# Side-chain changes in a minibinder against a peptidase M24 domain protein

The surface covered by the binder consisted mainly of exposed β-strands and adjoining loops on a peptidase M24 domain-containing protein from Pseudomonadota. The 71-residue minibinder paired its first and fifth strands with target strands and laid its second helix across a largely hydrophobic patch. All structures and binding outcomes here were predictions, with no experimental measurements behind them.

Target sequence: MRSRLIQNNEIVAFDTDLVGSYGFCVDISRTWWVGDKAPRPDMVEAMKHGHEHIMTNMSLLAPGVSFNDLVHKGHHLSEKYQRLKYGCKMHGVGLCDEWPLIAYPDQQVLGAFDYELEPGMVLCVEALVSPDNGDFSIKLEDQVLITEEGYENLTSYPFDERLMGYQT

Starting binder: GYYLRLRGENGELYLYDSKNGKLMRAEIDVSSLSSDSVTLRFVDADDDDDDDYVEVSPEVLNKIKDFLKSI

Folding the sequences together gives this model.
Amino acid sequence: MRSRLIQNNEIVAFDTDLVGSYGFCVDISRTWWVGDKAPRPDMVEAMKHGHEHIMTNMSLLAPGVSFNDLVHKGHHLSEKYQRLKYGCKMHGVGLCDEWPLIAYPDQQVLGAFDYELEPGMVLCVEALVSPDNGDFSIKLEDQVLITEEGYENLTSYPFDERLMGYQT
Amino acid sequence: GYYLRLRGENGELYLYDSKNGKLMRAEIDVSSLSSDSVTLRFVDADDDDDDDYVEVSPEVLNKIKDFLKSI
Repeated sequence: MRSRLIQNNEIVAFDTDLVGSYGFCVDISRTWWVGDKAPRPDMVEAMKHGHEHIMTNMSLLAPGVSFNDLVHKGHHLSEKYQRLKYGCKMHGVGLCDEWPLIAYPDQQVLGAFDYELEPGMVLCVEALVSPDNGDFSIKLEDQVLITEEGYENLTSYPFDERLMGYQT
Repeated sequence: GYYLRLRGENGELYLYDSKNGKLMRAEIDVSSLSSDSVTLRFVDADDDDDDDYVEVSPEVLNKIKDFLKSI
């Protein structure tokens, strides 16, 4: 039996998709740097890109915004991250896991149901940011509640400071 | 890098090891992570004859446990 230890200078994405109390789903993801050295500059670049992606797309959320607008507006991933991007940038959470599905423009299914956001809807706003060669992945997801006034981010767990480039 | 996924009603853990292109499955479920002495290991999801495994360091395990408490 051979063993390897995940410890030294590794990037670790942690993607959760759990069924909680009363069937209410929890879908939150964070990515960490692990080890003593600084993360590579390309990993920091990808982390900042993913953070900007989810925060910009989250800022679009309000009652009355259509699903089609969410597909076509907001932050667009840089070309180098397009090949391995996830299958959606947002989806519903709760009793109707993954409805609505807010795809990227090139992944939108013809005839997909269009509707407008309403207060009380809960969405996951997410990004998968990976270089073409799949060397690493940044996976980030926040859960967001649509309110009468706009939205409320329900996710408070911090983003990894080393990947965000906050440490020297 | 490593991509860990926790999914489903039972809290099943999977690991994708991009360096080796291998999908692996945890030997324990998420409910077992509350123990102070637990060791989290991943084995090949598809190959019963492969006895390779990946073990998670205490640093990674603590981040997982801390994150799960927050949600």

A script chose the changes. Each candidate was made from, and compared with, the best design up to that point, called the parent sequence.

## The loop after the second strand and the helix face

The first candidate carried p.Ser18Glu, at a binder loop serine that had hydrogen-bonded to the backbone of target Asp135. Its predicted binding outlook was positive, and it became the parent sequence. The glutamate lay against target Phe136 and hydrogen-bonded to both the backbone and side chain of target Ser137, suggesting that a longer hydrogen-bond acceptor suited this loop. Binder Glu59 also gained a bond to the backbone of target Gly35.

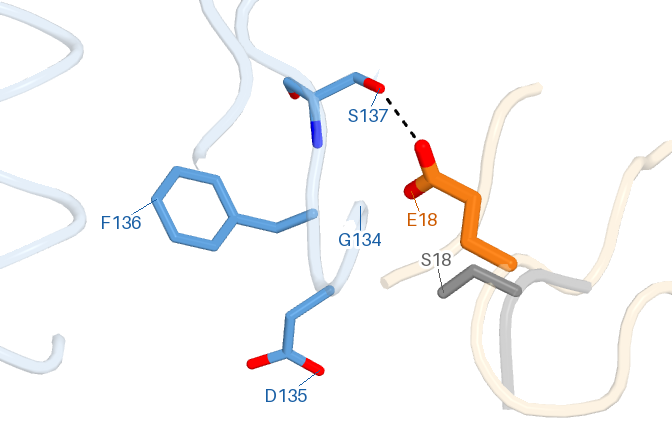
The p.Ser18Glu site beside target Asp135, Phe136 and Ser137, with the old side chain gray, the new one orange and target residues blue. Only one of the repeated predictions is pictured each time, with dashes for its possible hydrogen bonds; the discussion ignores those that don't recur across predictions.

The changes p.Tyr53Gln and p.Phe67Trp came together. Binder Tyr53, on the fifth strand, had touched target Met1, while Phe67, on the helix, had sat among target Phe14, Thr16, Ile28, Ser29, Arg30, Trp32 and Tyr157. When both were put into the binder, predicted affinity fell, and the pair was dropped. Gln53 touched Met1 and paired with the target backbone. Trp67 kept its predecessor's neighbours and hydrogen-bonded to Thr16, but binder Leu68 lost target Phe14. Crowding by the larger ring was plausible, although this candidate could not separate the changes.

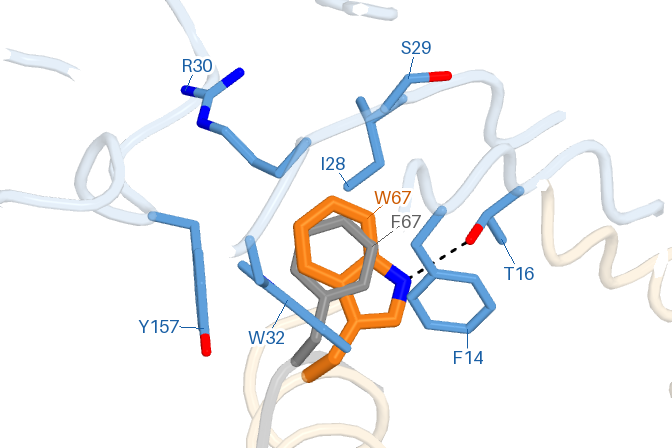
The p.Phe67Trp site among target Phe14, Thr16, Ile28, Trp32 and Tyr157.

On the same helix, p.Val60Leu replaced a valine that had rested on target Ile6 and Val34. With this change engineered in, the target was predicted to find the binder a tighter partner, and it was carried forward. Leucine kept those contacts and also reached target Val12 and Trp32, probably filling the hydrophobic space more completely. Nearby, binder Lys63 gained a salt bridge to target Asp160.

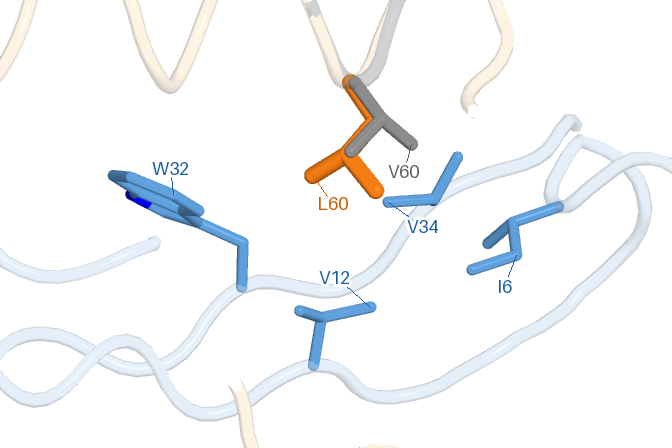
The p.Val60Leu site with target Ile6, Val12, Trp32 and Val34.

The change p.Lys19Arg altered a loop lysine that had no persistent target contact in the parent sequence. After it, the binder was expected to bind about as before, and lysine was retained. Arginine formed a salt bridge with target Glu10, but such a pair may have gained little over interacting with water.

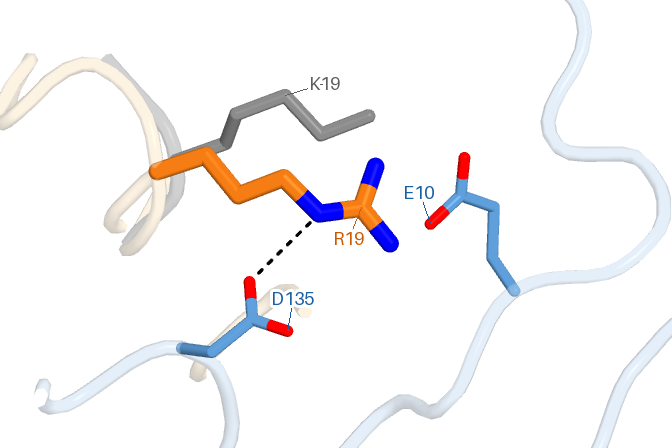
The p.Lys19Arg site with target Glu10 and Asp135.

Next, p.Asp17Arg was combined with p.Asn20His. Binder Asp17, on the second strand, had formed a salt bridge with target Arg4, which binder Asn20 had only grazed. For this variant, the modelled interface bound far worse, and neither change was kept. Neither new residue held a target contact, and binder Gly1 lost its backbone bond to target Asp135. Replacing the acidic partner of Arg4 with a positive charge was a likely cause, though the histidine could have contributed.

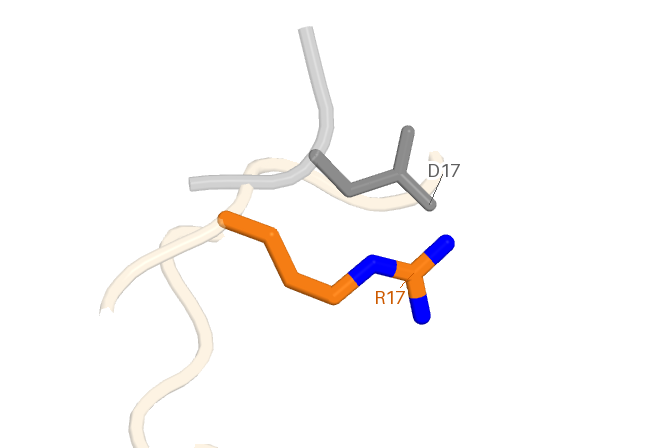
The p.Asp17Arg site, with the old binder laid onto the new pose and no target residue near enough to draw.

Near the end of the helix, p.Ser70Ile replaced a serine lying against target Tyr157. The predicted outlook was neutral, and the parent sequence stood. Isoleucine met the same tyrosine and nothing further, so its added hydrophobic bulk apparently found little to cover.

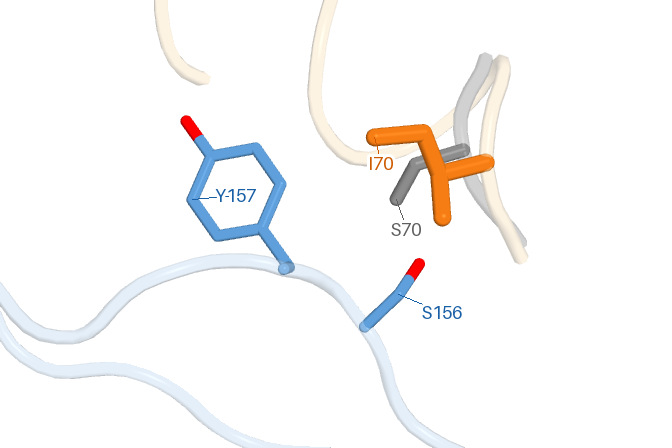
The p.Ser70Ile site beside target Ser156 and Tyr157.

The change p.Glu18Lys reversed the charge of the binder residue that had engaged target Phe136 and Ser137. When it was introduced, computed affinity fell, and glutamate stayed. Lysine still touched both residues and bonded to the Ser137 side chain, but the bond to the backbone disappeared. This suggested that length alone was insufficient, since a carboxylate can accept a hydrogen bond from a backbone amide and a charged lysine cannot.

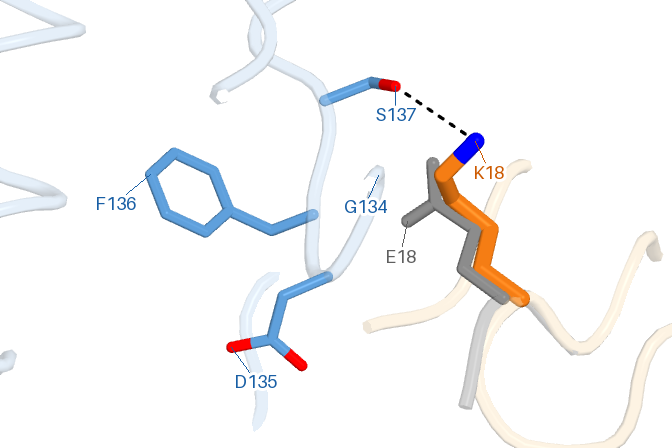
The p.Glu18Lys site beside target Asp135, Phe136 and Ser137.

## The paired strands and the hydrophobic patch

The change p.Tyr53Gln was then made alone. In this parent sequence, the tyrosine had touched target Ser3 and shared backbone hydrogen bonds with target Arg2 and Arg4. The target was predicted to find this binder an essentially unchanged partner, and it was not adopted. Glutamine preserved all these contacts, consistent with pairing that depended on the main chain. By inference, p.Phe67Trp was the likelier cause of the earlier pair's decline.

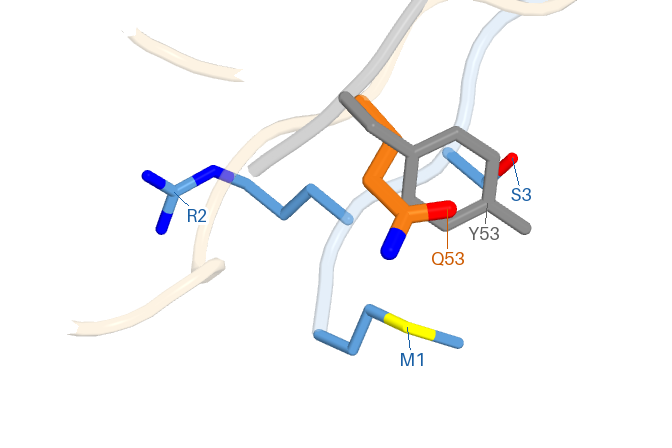
The p.Tyr53Gln site with target Met1, Arg2 and Ser3.

Another candidate joined p.Tyr3Glu to p.Asn20Ser. Binder Tyr3, on the first strand, had covered target Ala13, Asp15, Ser137 and Lys139, hydrogen-bonding to Asp15 and Lys139; binder Asn20 had just brushed target Arg4. After these changes, the binder was predicted to bind more loosely, and both were discarded. Glu3 formed a salt bridge with Lys139 but sat near the like-charged Asp15, while Ser20 made no lasting contact. Repulsion and loss of the ring probably outweighed the bridge, although neither change was isolated.

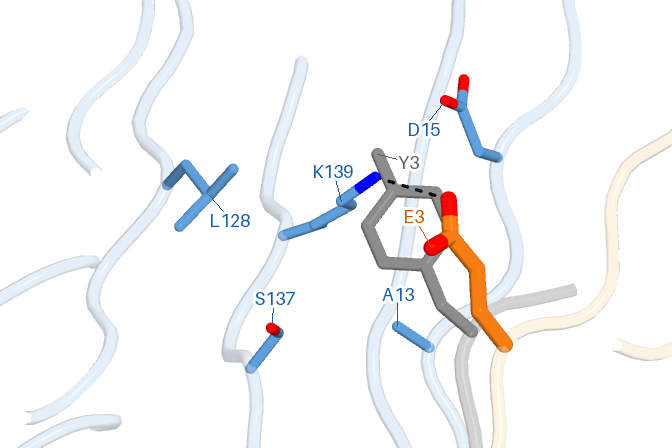
The p.Tyr3Glu site with target Ala13, Asp15, Ser137 and Lys139.

In the helix, p.Ile64His replaced an isoleucine seated against target Phe14. For this variant, predicted binding was far worse, and isoleucine remained. Histidine touched target Phe14 and Trp32, but binder Leu13 and Leu68 both lost contact with Phe14, and binder Asp66 lost its bond to target Tyr157. A polar ring was probably costly to bury and disturbed the surrounding hydrophobic cluster.

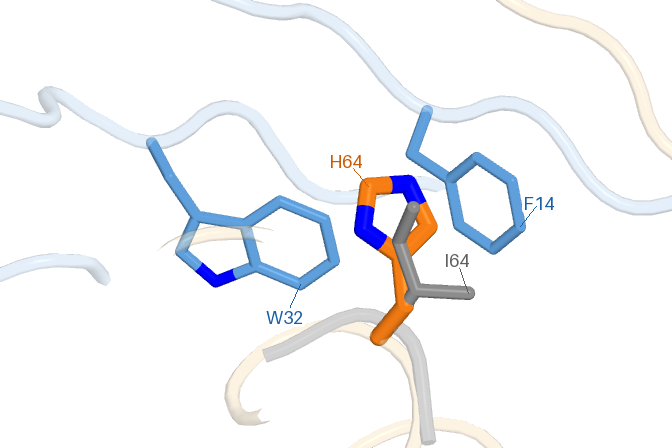
The p.Ile64His site against target Phe14 and Trp32.

The changes p.Val54Ile and p.Asp66Glu each added a carbon. Binder Val54, on the fifth strand, had contacted target Arg4 and Ile6, and helix residue Asp66 had hydrogen-bonded to target Tyr157. The computed outlook for the pair was neutral, and it was not carried forward. Ile54 only skimmed target Leu5, and Glu66 scarcely reached Tyr157. The contacts did not explain why these losses were tolerated.

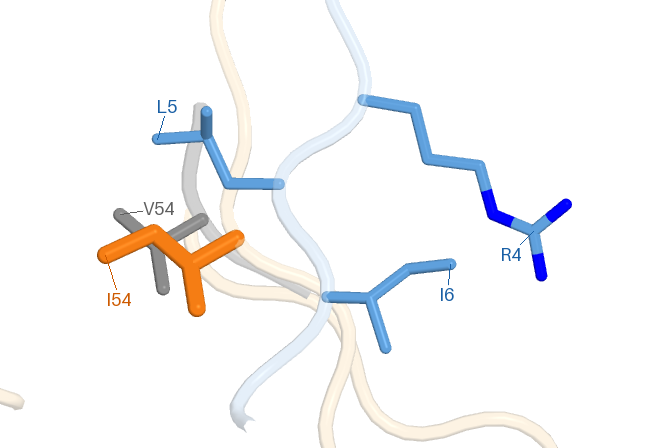
The p.Val54Ile site with target Arg4, Leu5 and Ile6.

At the binder's C-terminus, p.Ile71Met replaced a residue that had leaned on target Thr16, Val26 and Ile28. When methionine was put in, predicted affinity held, and the parent sequence was kept. The new side chain retained Val26 and Ile28 but not Thr16, suggesting that this edge of the patch accepted more than one hydrophobic shape.

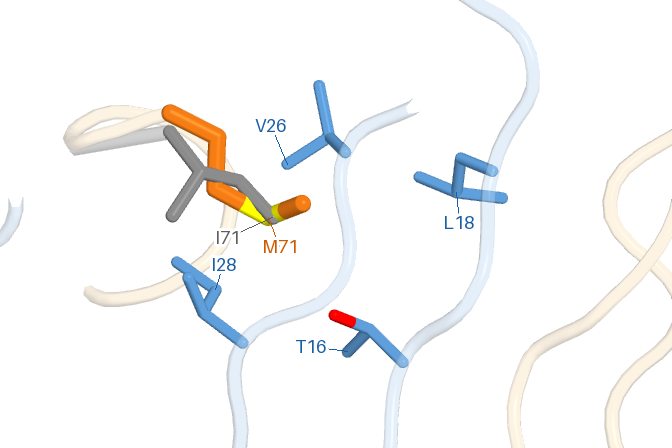
The p.Ile71Met site with target Thr16, Leu18, Val26 and Ile28.

The change p.Phe67Val removed the helix ring that had spanned the target patch from Phe14 and Thr16 to Trp32 and Tyr157. With valine engineered in, the binder was modelled as much the same partner, and phenylalanine stayed. Valine touched target Phe14, Ile28, Trp32 and Tyr157, giving up Thr16, Ser29 and Arg30, while binder Ile64 gained contact with Trp32. The retained hydrophobic contacts may have been the ones that mattered, which would also fit the lack of benefit from the tryptophan-bearing candidate.

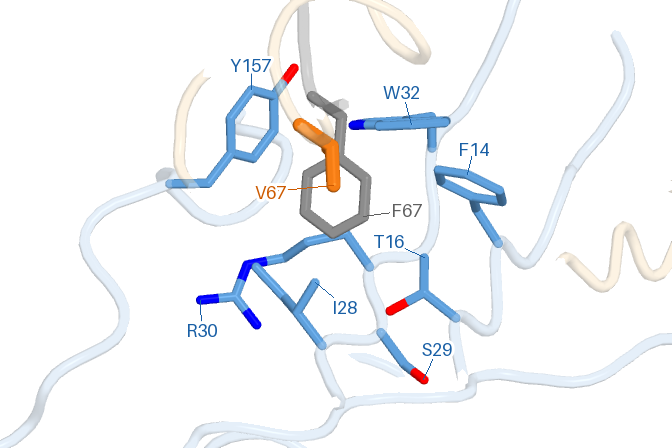
The p.Phe67Val site among target Phe14, Ile28, Trp32 and Tyr157.

## The first strand and its surroundings

At the N-terminus, p.Gly1Ile replaced a glycine whose backbone had hydrogen-bonded to that of target Asp135. After this change, the binder was expected to bind far more loosely, and it was rejected. Isoleucine touched target Ile11 and Phe136, but the backbone bond vanished and binder Tyr3 lost its hold on target Asp15. The branched side chain probably displaced the start of the strand.

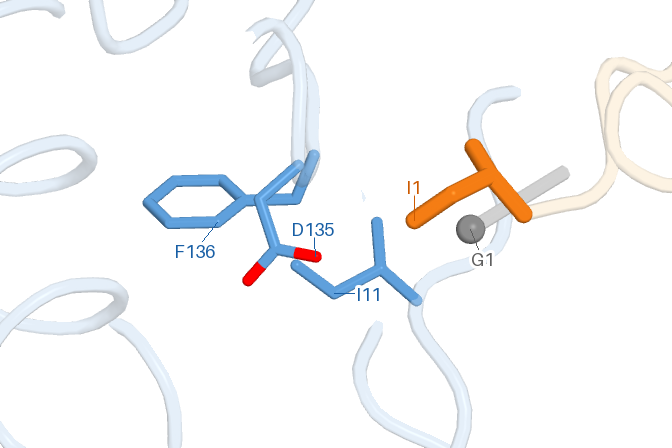
The p.Gly1Ile site with target Ile11, Asp135 and Phe136.

Along the first strand, p.Arg5Glu replaced an arginine in only marginal contact with target Asp15 and Asp17. For this variant, the computed interface bound about as well, and arginine was retained. Glutamate lay near the like charge of Asp15 without evident cost, perhaps because water screened this loosely engaged position.

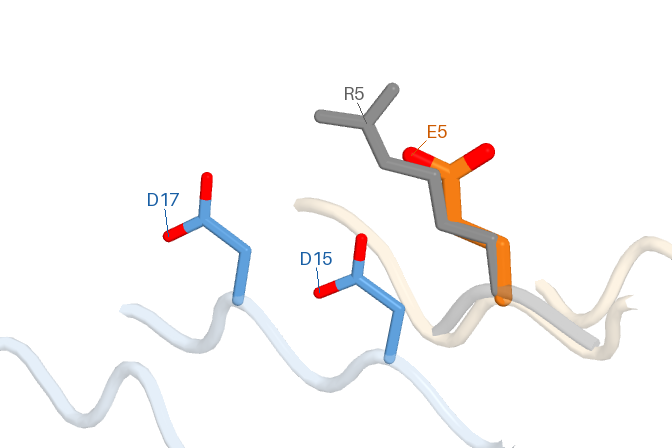
The p.Arg5Glu site near target Asp15 and Asp17.

On the second strand, p.Leu15Phe enlarged a residue that had hardly reached target Ile6. The predicted outlook was negative, and leucine stayed. The ring made fuller contact with Ile6, and binder Arg5 gained a salt bridge to target Asp17. However, binder Leu6, Leu13 and Asp66 lost interactions with target Thr16, Phe14 and Tyr157, respectively, suggesting that the extra bulk unsettled the wider fit.

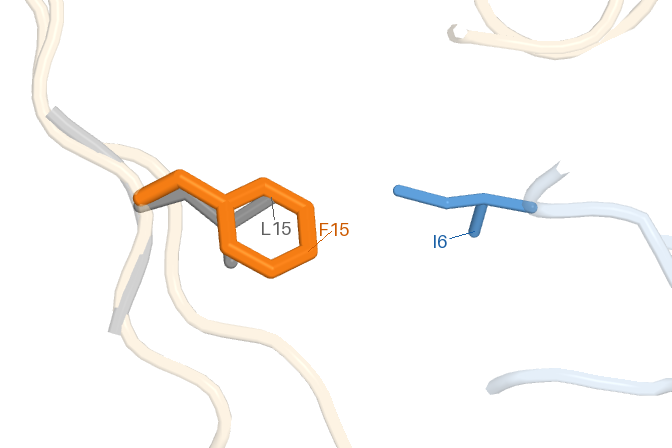
The p.Leu15Phe site beside target Ile6.

The changes p.Leu4Ile and p.Lys63Ile were made together. Binder Leu4 had touched target Val12 and Phe14 and paired through its backbone with target Ala13 and Asp15. Binder Lys63 had lain on target Trp32 and formed a salt bridge with target Asp160. When both were introduced, predicted affinity rose, and this candidate became the parent sequence. Ile4 preserved the strand contacts, Ile63 kept Trp32 without the bridge, and binder Ile64 also reached Trp32. A β-branched residue may have steadied the strand, or a nonpolar one better suited the tryptophan; neither change could be credited alone.

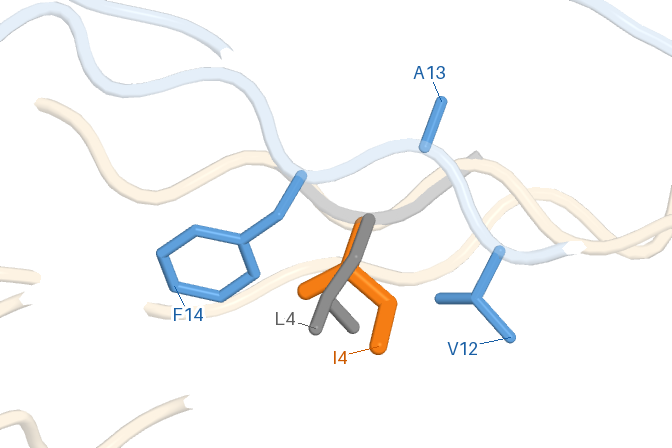
The p.Leu4Ile site with target Val12, Ala13 and Phe14.

The change p.Lys19Arg recurred in the new parent sequence, where the lysine still lacked a stable target contact. The target was predicted to find the binder an effectively unchanged partner, and the change was left out. Arginine now only brushed target Asp135, supporting the inference that this position contributed little.

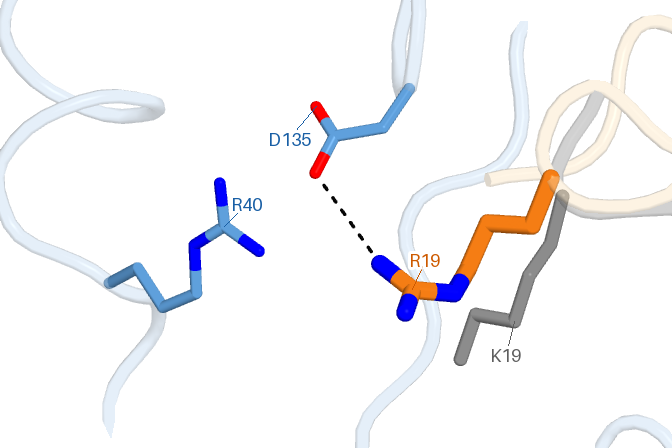
The p.Lys19Arg site with target Arg40 and Asp135.

The change p.Leu6Phe was paired with the reversion p.Ile63Lys. Binder Leu6 had contacted target Phe14, Thr16 and Leu18 and paired with the backbone of target Asp15 and Asp17; binder Ile63 had rested on target Trp32. After these changes, modelled binding was looser, and the parent sequence stood. Phe6 kept the same partners, and Lys63 kept Trp32 and regained the bridge to target Asp160. The contacts did not explain the decline, which could have come from either change.

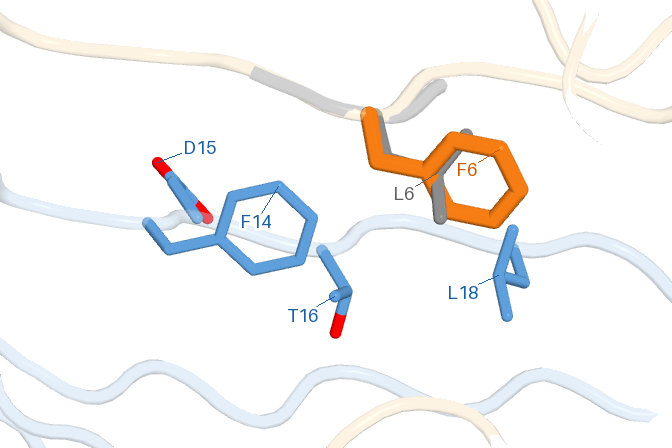
The p.Leu6Phe site with target Phe14, Asp15, Thr16 and Leu18.

## The interface as a whole

The best design carried p.Leu4Ile, p.Ser18Glu, p.Val60Leu and p.Lys63Ile. It was predicted to bind far better than the starting binder, and its interface was modelled with confidence.

Final binder: GYYIRLRGENGELYLYDEKNGKLMRAEIDVSSLSSDSVTLRFVDADDDDDDDYVEVSPELLNIIKDFLKSI

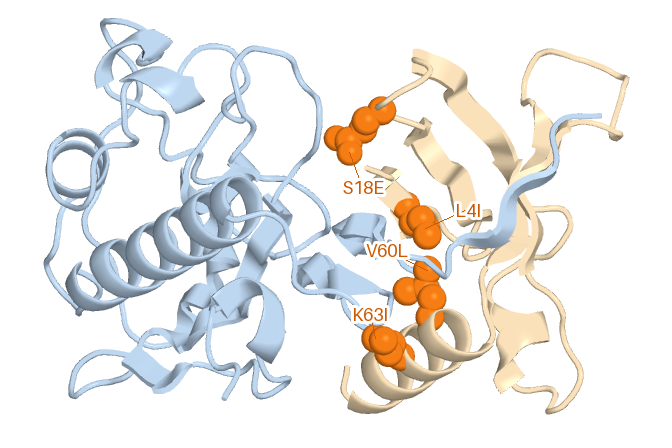
The whole final complex, with the target pale blue, the binder pale orange and side chains differing from the start shown as orange spheres.

The predictions favored a binder that kept backbone pairing along its first and fifth strands, with glycine at position 1, tyrosine at 3 and aliphatic residues at 4 and 6. They also favored acidic side chains at binder positions 17 and 18, facing target Arg4 and Ser137, respectively. On the helix, they favored nonpolar residues over target Val12, Phe14, Trp32 and Val34: leucine at 60, isoleucine at 64 and, in combination with Ile4, isoleucine at 63. Binder position 67 accepted phenylalanine or valine, and 71 isoleucine or methionine, while positions 5, 19, 53 and 70 tolerated the substitutions tried.

The predictions disfavored a bulky residue at binder position 1, an aromatic ring at 15, lysine at 18 and a polar ring at 64. Less directly, paired changes argued against glutamate at 3, phenylalanine at 6, arginine at 17 and tryptophan at 67. An added salt bridge was by itself a poor guide to predicted affinity, which rose when side chains suited the local surface and left the backbone pairing and hydrophobic cluster in place.